# Tuning a nanobody against a DUF2237 protein

The target is a bacterial DUF2237 domain-containing protein.

Target sequence: MDPRQERPERPERPERNVLGGELQPCGTDPMTGFHRDGSCRCGPEDIGLHAVCAVMTREFLDHQRAVGNDLETPRPEFGFPGLVPGDRWCVVALRWLQAHQAGAAAPVVLSCTSERALEFIPLEMLQQHRVDVPEDASSLEE

Starting nanobody, numbered sequentially along the chain: QVQLQESGGGLVQAGGSLRLSCAASGNIFGNNAMGWYRQAPGKEREFVAAILDNDFTAYADSVKGRFTISRDNAKNTVYLQMNSLKPEDTAVYYCASDSSRYWGQGTQVTVSS

Computed backbone of the complex, before any changes:
């Protein structure tokens, strides 16, 4: 018998996005998520809550580097590819909140952002930075 | 890969103080956040406090103003200073890290009237 127990999995209910809908995949190129499956699903192991599906910007990446979170340098030994502006990434909720307080919040994709983010971040705050558009308006050219 | 060791629990009178410690060892790369959860008998485990490696913090409403989380990056250790303790703070306190998949045994805090 193993005296240690794994952290229990979340209840059988699927994790939802902050809009109350089905949590959508955040991105696979780069492959993101606490579980590296493209999803910002947190699960019981994820105390940092890699819940916020954010679109990397120069401002956010620079801010994160300045506060000790280098998201740009690849770390192949850990499967971390390094991020560039435009990449989608499941960001630790408190990291996003810290950036927001500094005026450097990255845009967020709400349909891909886990409801768990609401434990630390008011929905109104996330909505101010949403980039979920209804659709690419028939490739309006540009 | 990260191993966590909680300590500092005990029995204290209401209004008293305790300081919990959690030392992290092993491969701590990507250890962005550490924090504390607690679980009282018959209740679900609940969030208490979290801290990033750059000292940005968050607290549960029930402990704001009474508990302070801090960390010493040189020792890979986080602390929870618990002041003005109340009987409802009685619980097993678990350290957690985003680089560890296991709950440990925790440390028991008992606040008597």
């Amino acid at each position: 018998m193993d005296p240690r127990q794994e952290r229990p999995e979340r209840p059988e209910r699927p994790e939802r996005n902050v809009l109350g809908g089905e949590l959508q995949p955040c991105g696979t190129d780069p492959m993101t998520g606490f579980h590296r499956d493209g999803s910002c699903r947190c699960g019981p192991e994820d105390i940092g809550l890699h819940a916020v599906c954010a679109v990397m910007t120069r401002e956010f990446l620079d801010h994160q580097r300045a506060v000790g979170n280098d998201l740009e340098t690849p770390r192949p030994e850990f499967g971390f590819p390094g991020l560039v502006p435009g990449d989608r990434w499941c960001v630790v909720a408190l990291r996003w909140l810290q950036a927001h307080q500094a005026g450097a919040a990255a845009p967020v994709v709400l349909s891909c952002t886990s409801e768990r983010a609401l434990e630390f971040i008011p929905l109104e705050m996330l909505q101010q930075h949403r980039v979920d558009v209804p659709e690419d308006a028939s490739s309006l050219e540009e | 890969q990260v191993q966590l060791q909680e300590s500092g629990g005990g029995l204290v009178q209401a209004g008293g103080s305790l300081r919990l410690s959690c030392a992290a060892s092993g491969n701590i790369f990507g250890n962005n956040a550490m924090g504390w959860y607690r679980q009282a008998p018959g209740k679900e485990r609940e969030f208490v406090a979290a801290i990033l490696d750059n000292d940005f913090t968050a607290y549960a409403d029930s402990v704001k103003g009474r508990f302070t989380i801090s960390r010493d990056n040189a020792k890979n250790t986080v602390y929870l200073q618990m002041n003005s303790l109340k009987p409802e703070d009685t619980a097993v306190y678990y350290c957690a890290s985003d680089s560890s998949r296991y709950w440990g045994q925790g440390t028991q805090v008992t606040v008597s009237s």

Every structure here is a prediction, and every binding outcome is computed from those structures rather than measured.

## 1. Ala58Gly

Q: Would Ala58Gly hurt the binder's grip on the target?

A: No, it is predicted to improve it. In CDR2, Ala58 rests against the target's Leu94 and Phe120, which glycine only grazes. Meanwhile, the binder's framework Phe47 gains contact with target Glu119, so removing the methyl group may let the surfaces settle together. This mutant becomes the parent sequence, the best design so far and the base for further mutations.

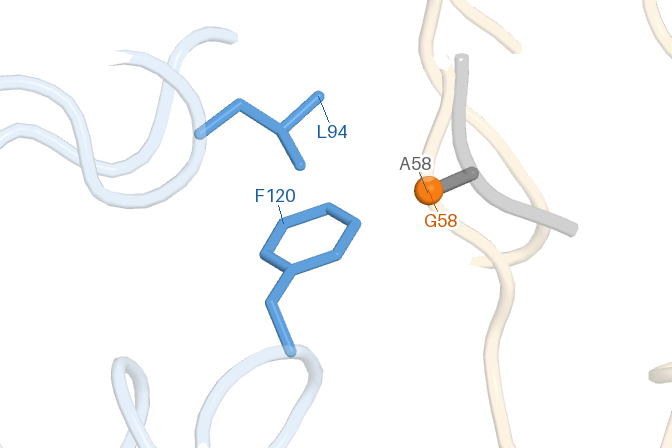
Ala58Gly beside target Leu94 and Phe120, with the old side chain in gray, the new in orange and target residues in blue. Throughout, dashed lines are the polar contacts of just the one model drawn; a bond that most other predictions lack is treated as absent in the text.

## 2. Phe56Ser

Q: How should Phe56Ser bind relative to the parent sequence?

A: Binding is likely to be greatly impaired. The CDR2 ring of Phe56 lies across the target's helical Leu94, Leu97, Gln98 and Gln101. With serine, no reliable binding pose emerges. A small, polar side chain presumably cannot cover this patch, which marks Phe56 as an anchor.

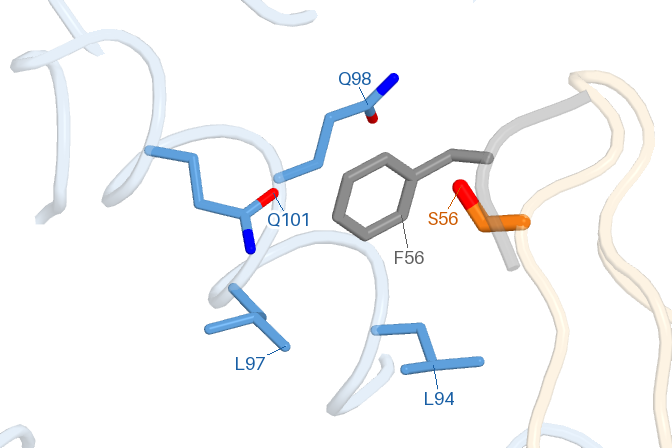
Phe56Ser with target Leu94, Leu97, Gln98 and Gln101.

## 3. Ala33Gln and Asn54Asp

Q: Will the target be bound less tightly after Ala33Gln and Asn54Asp?

A: No, more tightly, the prediction says. In CDR1, Ala33 has no stable contact, whereas glutamine reaches the backbone of target Ile47 with a hydrogen bond. In CDR2, Asp54 keeps asparagine's hydrogen bond to target Gln98 and trades one to the Val67 backbone for a salt bridge with Arg95. Either mutation could be responsible, and both join the parent sequence.

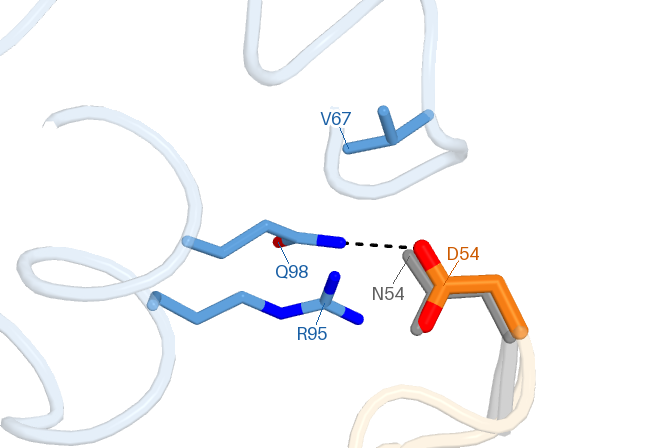
Asn54Asp with target Val67, Arg95 and Gln98.

## 4. Leu52Gln and Asp98Asn

Q: Would Leu52Gln with Asp98Asn be a gain or a loss for binding?

A: A predicted loss. Glutamine at CDR2 position 52 still meets the target's Leu94 and Arg95, but brings a polar amide to a greasy contact. In CDR3, Asp98 brushes target Ile47 and Gly48, and asparagine only Ile47. The pose shifts, and binder Tyr102 picks up target Gln5. Losing leucine is a plausible cause, though it is not tested alone.

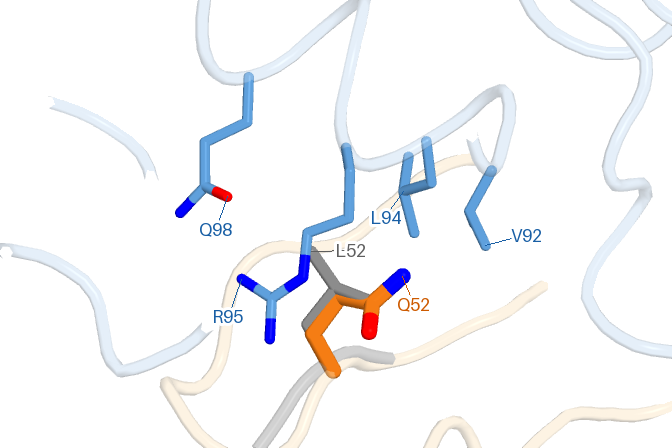
Leu52Gln with target Val92, Leu94, Arg95 and Gln98.

## 5. Ala50Val

Q: Does Ala50Val represent an improvement in binding?

A: No, it is a computed regression. Both residues at this CDR2 position touch target Phe120, but the bulkier valine seems to nudge the binder into another pose. The CDR3 backbone gains hydrogen bonds to target Arg7. However, the binder's Gln33 and Tyr37 lose theirs to the target's Ile47 backbone, and the Phe56 anchor slips off Leu97.

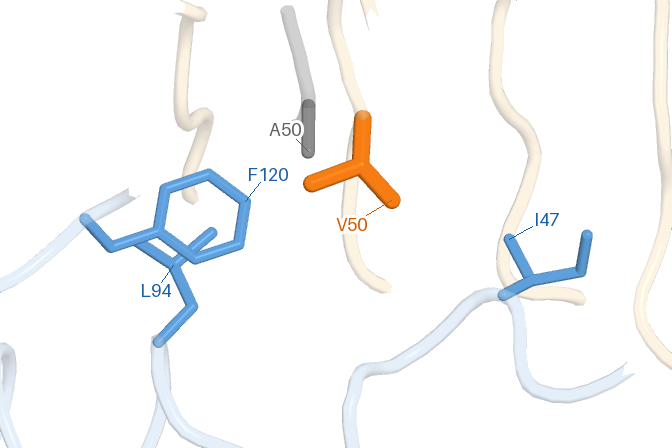
Ala50Val with target Ile47, Leu94 and Phe120.

## 6. Leu52Val, Asp53Ser and Asp98Arg

Q: Would Leu52Val, Asp53Ser and Asp98Arg together hurt the binder's grip?

A: Yes, they are expected to weaken it severely, and no convincing pose is found. Valine shortens the side chain that meets target Leu94 and Arg95. Serine removes the charge behind Asp53's salt bridge from CDR2 to Arg95, and arginine puts a long, positive side chain where Asp98 skims target Ile47 and Gly48. Any of these could contribute.

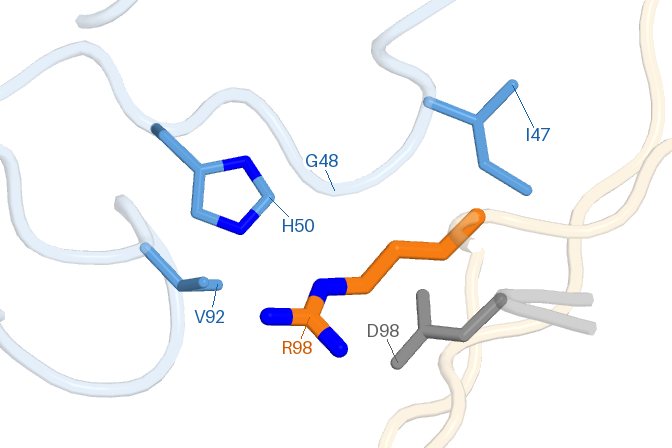
Asp98Arg with target Ile47, Gly48, His50 and Val92.

## 7. Leu52Ile and Tyr59Trp

Q: What binding outcome is expected from Leu52Ile with Tyr59Trp?

A: Probably a much poorer one. Isoleucine keeps contact with target Leu94 and Arg95, while tryptophan loses CDR2 Tyr59's faint touch on Glu119 and Phe120. The binder moves, breaking its Gln33 hydrogen bond and Asp54's links to target Arg95 and Gln98. Leucine's shape may matter as well as its greasiness, but the larger ring at 59 could also be responsible.

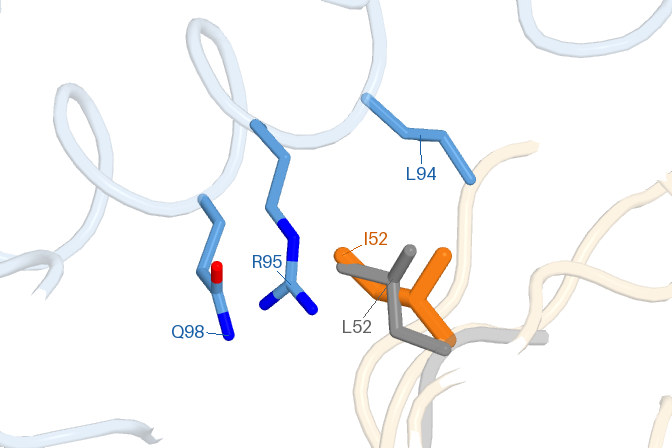
Leu52Ile with target Leu94, Arg95 and Gln98.

## 8. Asn32Phe, Tyr59Phe and Ala96Tyr

Q: Will the target be held less tightly after Asn32Phe, Tyr59Phe and Ala96Tyr?

A: Yes, less tightly in the model. CDR1 position 32 loses its hydrogen bond to target Arg95, and position 59 its light contacts. In CDR3, Tyr96 meets target Ile47 as alanine does, but with far more bulk. The pose changes: binder Gln33 and Tyr37 release the Ile47 backbone, and Tyr37 bonds to target Glu119 instead. Crowding near Ile47 is one possible explanation.

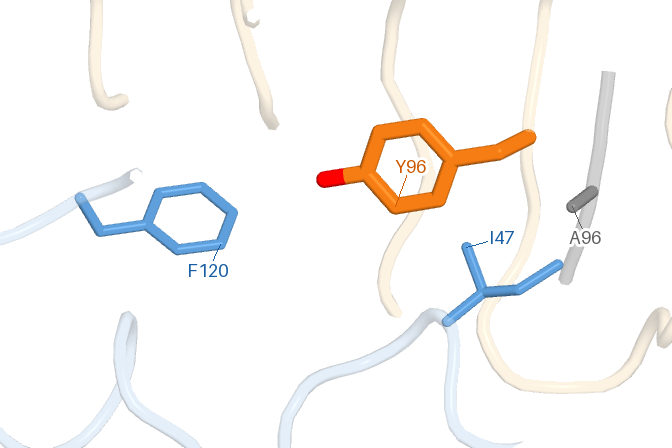
Ala96Tyr with target Ile47 and Phe120.

## 9. Thr57Ala and Asp98Ser

Q: Would Thr57Ala with Asp98Ser be a gain or a loss?

A: A computed gain. CDR2 position 57 grazes target Leu94 before and after, while Ser98 keeps a light touch on target Ile47 and leaves Gly48. Elsewhere, binder Asn31 gains a hydrogen bond to target Arg95. Smaller side chains may fit these margins more easily, though the contacts cannot say which mutation helps. Both enter the parent sequence.

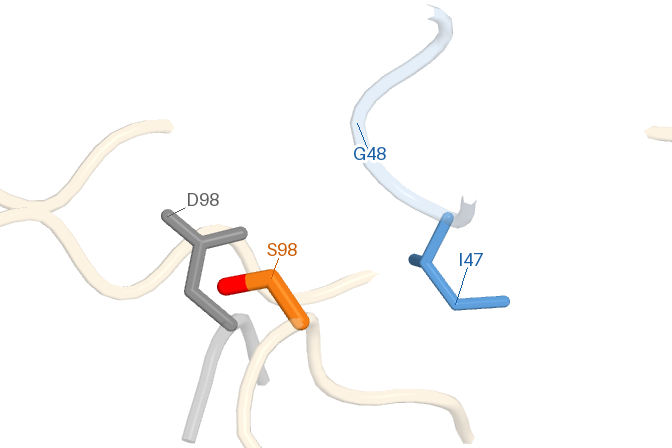
Asp98Ser with target Ile47 and Gly48.

## 10. Phe56Tyr and Tyr102Phe

Q: Do Phe56Tyr and Tyr102Phe improve binding?

A: No, the prediction is a step backward. Tyr56 keeps the anchor's packing and adds a hydrogen bond to target Gln101. In CDR3, position 102 moves from target Gln5 and Glu6 to Asp2, Arg4 and Glu6, and its backbone bonds to Arg7. But binder Asn31 lets go of target Arg95, and binder Ala96 of Ile47. New hydrogen bonds do not guarantee a better interface.

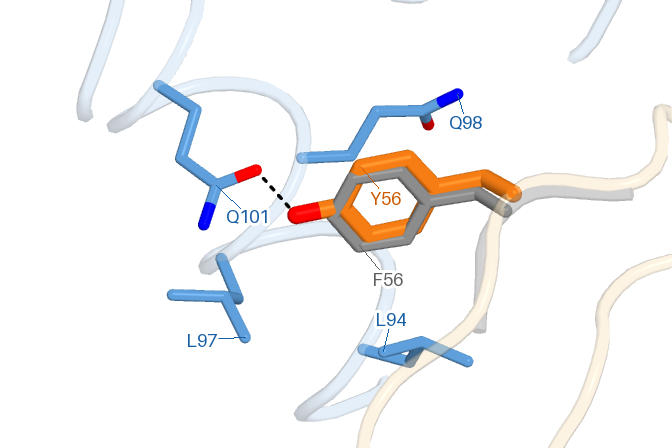
Phe56Tyr with target Leu94, Leu97, Gln98 and Gln101.

## 11. Gly30Ser, Asn32Tyr and Tyr102Phe

Q: Would Gly30Ser, Asn32Tyr and Tyr102Phe loosen the binder's grip?

A: No, they are predicted to tighten it. In CDR1, position 30 stays out of contact, while Tyr32 skims target Gly48, His50 and Val92, replacing an asparagine that by now has no stable partner. Phe102 lies against target Arg4 and Glu6 rather than Gln5 and Glu6. Binder Phe29 gains packing with target Phe78, although Asn31 loses its bond to Arg95. Tyr102Phe also appears in mutant 10, so it cannot simply take the credit. All three join the parent sequence.

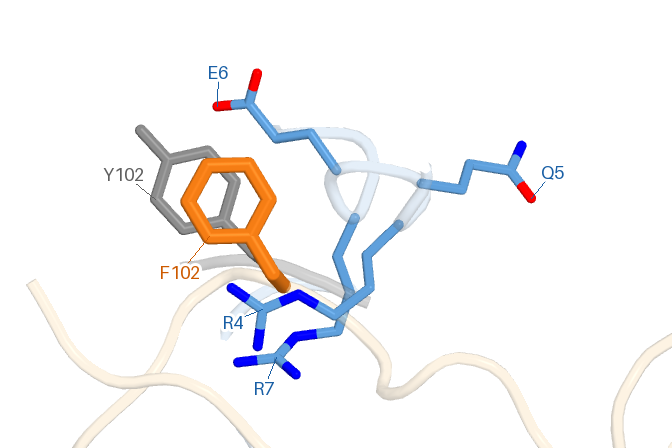
Tyr102Phe with target Arg4, Gln5, Glu6 and Arg7.

## 12. Asp54Glu

Q: How is Asp54Glu expected to compare with the parent sequence?

A: It likely binds far worse. Glutamate keeps the salt bridge to target Arg95 and the hydrogen bond to Gln98. Yet neighboring Asp53 loses its own bridge to Arg95, and binder Phe29 leaves target Phe78, despite new packing between binder Tyr37 and target Ile47. The extra methylene may disturb an arrangement in which both aspartates share the arginine.

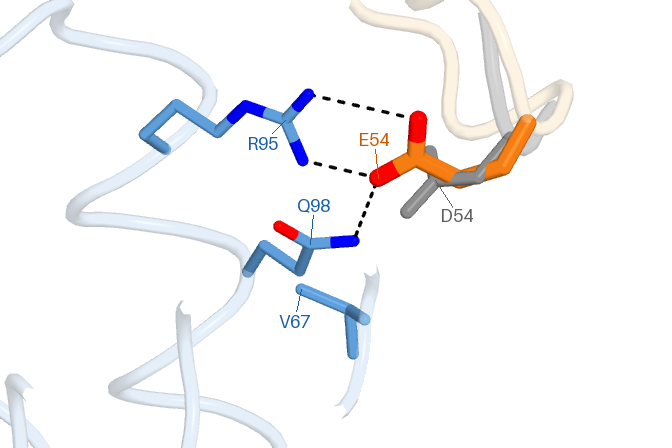
Asp54Glu with target Val67, Arg95 and Gln98.

## 13. Asn31Gly and Asp54Glu

Q: Will the target be bound less tightly after Asn31Gly and Asp54Glu?

A: Yes, weaker binding is predicted. CDR1 position 31 has no lasting contact either way. Glu54 again holds target Arg95 and Gln98 while the binder's Asp53 bridge and Phe29 packing disappear, this time along with the Gln33 hydrogen bond. The contacts do not explain why the drop is milder than with Asp54Glu alone.

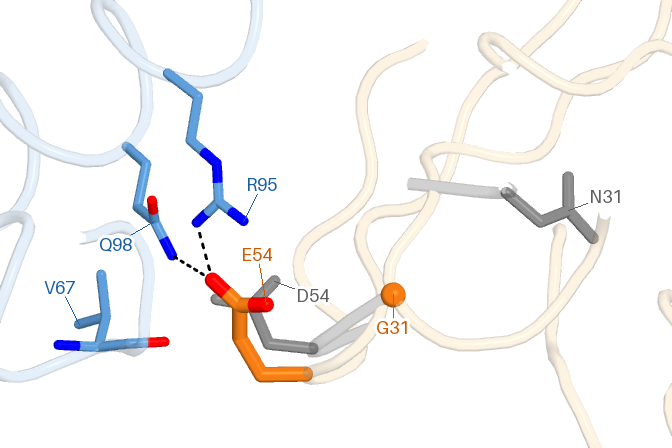
Asp54Glu and Asn31Gly with target Val67, Arg95 and Gln98.

## 14. Phe29Ile

Q: Would Phe29Ile be a gain or a loss for binding?

A: An expected loss. Phe29 in CDR1 presses against Phe78 in a target loop, and isoleucine makes no consistent contact. Both are hydrophobic, so the ring's reach and flat face probably matter.

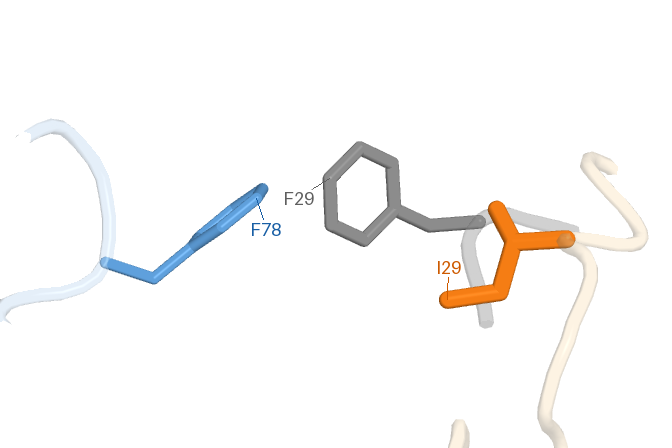
Phe29Ile with target Phe78.

## 15. Asp54Glu, Arg101Gly and Phe102Tyr

Q: Are Asp54Glu, Arg101Gly and Phe102Tyr an improvement?

A: No, they bring a large predicted regression. Glu54 keeps target Arg95 but loses Gln98. In CDR3, Arg101 has a salt bridge to target Glu6 and a backbone hydrogen bond to Arg7, whereas glycine merely brushes Glu45. Tyr102 loses Arg4 and Glu6, and in the shifted pose binder Ser100 and Trp103 also release the target's N-terminal segment. That probably hurts, but Asp54Glu alone already causes a large computed drop.

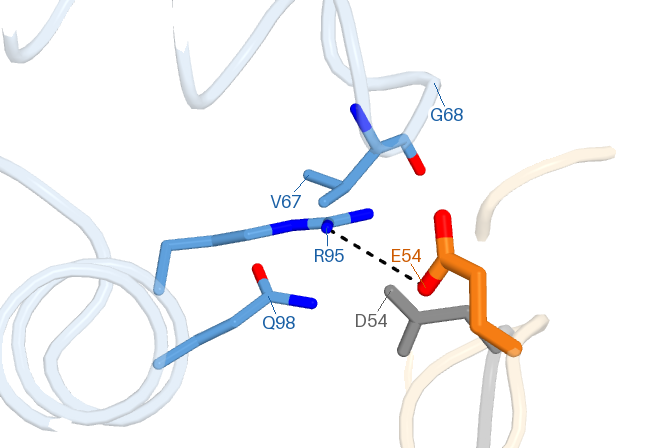
Asp54Glu with target Val67, Gly68, Arg95 and Gln98.

## 16. Asp54Trp

Q: Would Asp54Trp hurt the binder's grip?

A: Yes, it should weaken it sharply, according to the model. The bulky, uncharged ring keeps neither of aspartate's links to target Arg95 and Gln98. The binder repositions, gaining Tyr37 contacts with target Ile47 but losing those from Phe29 to target Phe78, Phe47 to Glu119 and Ser100 to Arg7. This site appears to need a compact polar residue.

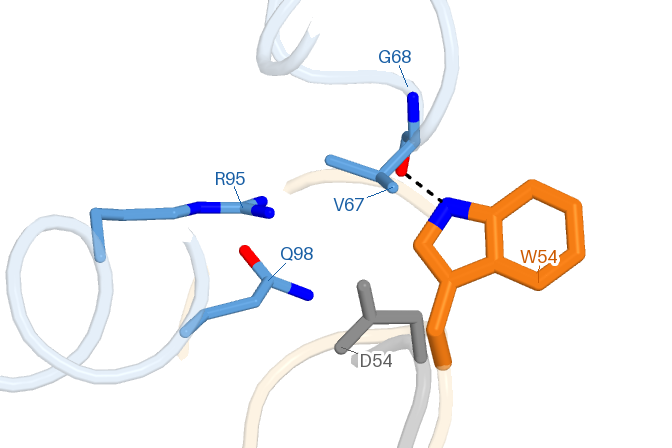
Asp54Trp with target Val67, Gly68, Arg95 and Gln98.

## 17. Ile28Ser and Ser99Tyr

Q: What is the expected outcome of Ile28Ser with Ser99Tyr?

A: Binding is likely impaired. Neither CDR1 position 28 nor CDR3 position 99 holds the target before or after, yet binder Phe29 loses target Phe78. The effect may be indirect, perhaps through loop shape.

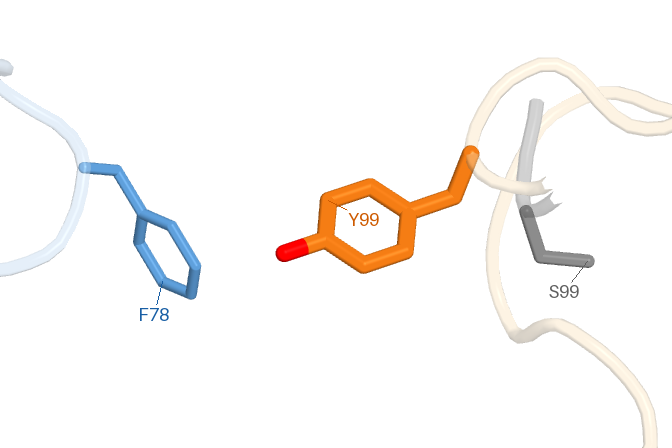
Ser99Tyr with target Phe78.

## 18. Asp54Glu and Ser99Tyr

Q: Will the target be bound less tightly after Asp54Glu and Ser99Tyr?

A: Yes, much less tightly by prediction. Glu54 loses both target Arg95 and Gln98, and Tyr99, like serine, finds no partner. Binder Leu52 gains target Gln98, but the Asp53 bridge, Phe29's packing and Phe47's contact with target Glu119 all go. Glutamate may explain much of this, given its showing alone.

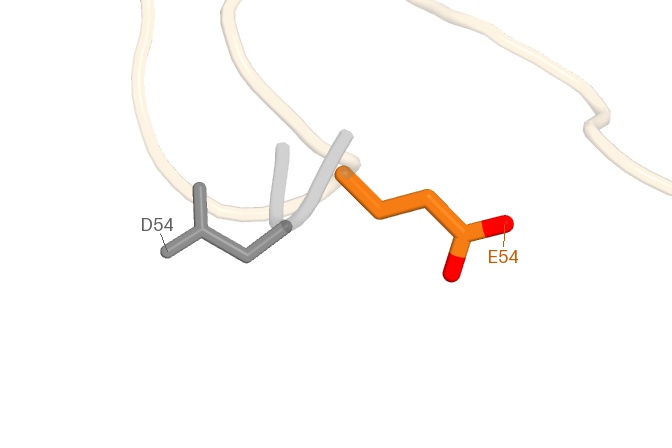
Asp54Glu, with the parent binder laid onto the mutant's pose.

## What the predictions favor

The best design is mutant 11, with a confidently modelled interface and far better predicted binding than the start. It carries Gly30Ser, Asn32Tyr, Ala33Gln, Asn54Asp, Thr57Ala, Ala58Gly, Asp98Ser and Tyr102Phe.

Final sequence: QVQLQESGGGLVQAGGSLRLSCAASGNIFSNYQMGWYRQAPGKEREFVAAILDDDFAGYADSVKGRFTISRDNAKNTVYLQMNSLKPEDTAVYYCASSSSRFWGQGTQVTVSS

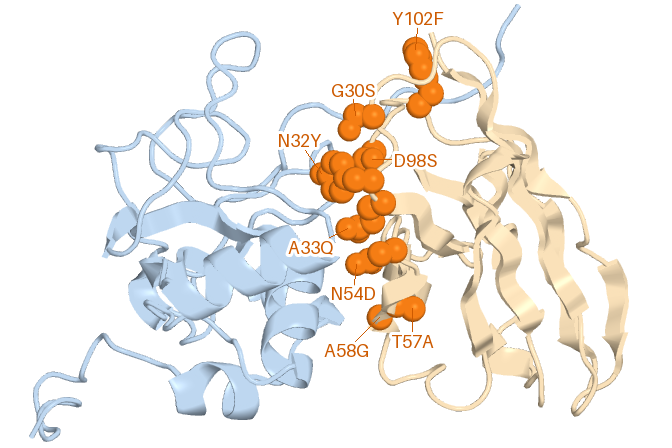
The final complex, with the target in pale blue, the binder in pale orange and side chains that differ from the start as orange spheres.

The predictions favor a CDR2 fitted closely to the target's helix from Leu94 to Gln101. Phe56 supplies an aromatic anchor, Leu52 adds hydrophobic packing, and the short acids Asp53 and Asp54 share target Arg95. Beside target Phe120, the binder does best with small residues, Ala50 and Gly58, alongside its framework Phe47.

Around that core, the models favor an aromatic at binder position 29 for target Phe78, and a hydrogen-bonding Gln33 and small Ala96 at target Ile47. Binder Ser100 through Trp103 hold the target's Arg4 to Arg7 through backbone hydrogen bonds, ring packing and Arg101's salt bridge.

The clearest things to avoid are removing the ring at 29 or 56, adding bulk at 50, and lengthening the side chain at 54, even with the same charge. Every mutant replacing Leu52 also fares worse, though always with other mutations present. Above all, the predictions favor changes that leave the neighboring contacts intact.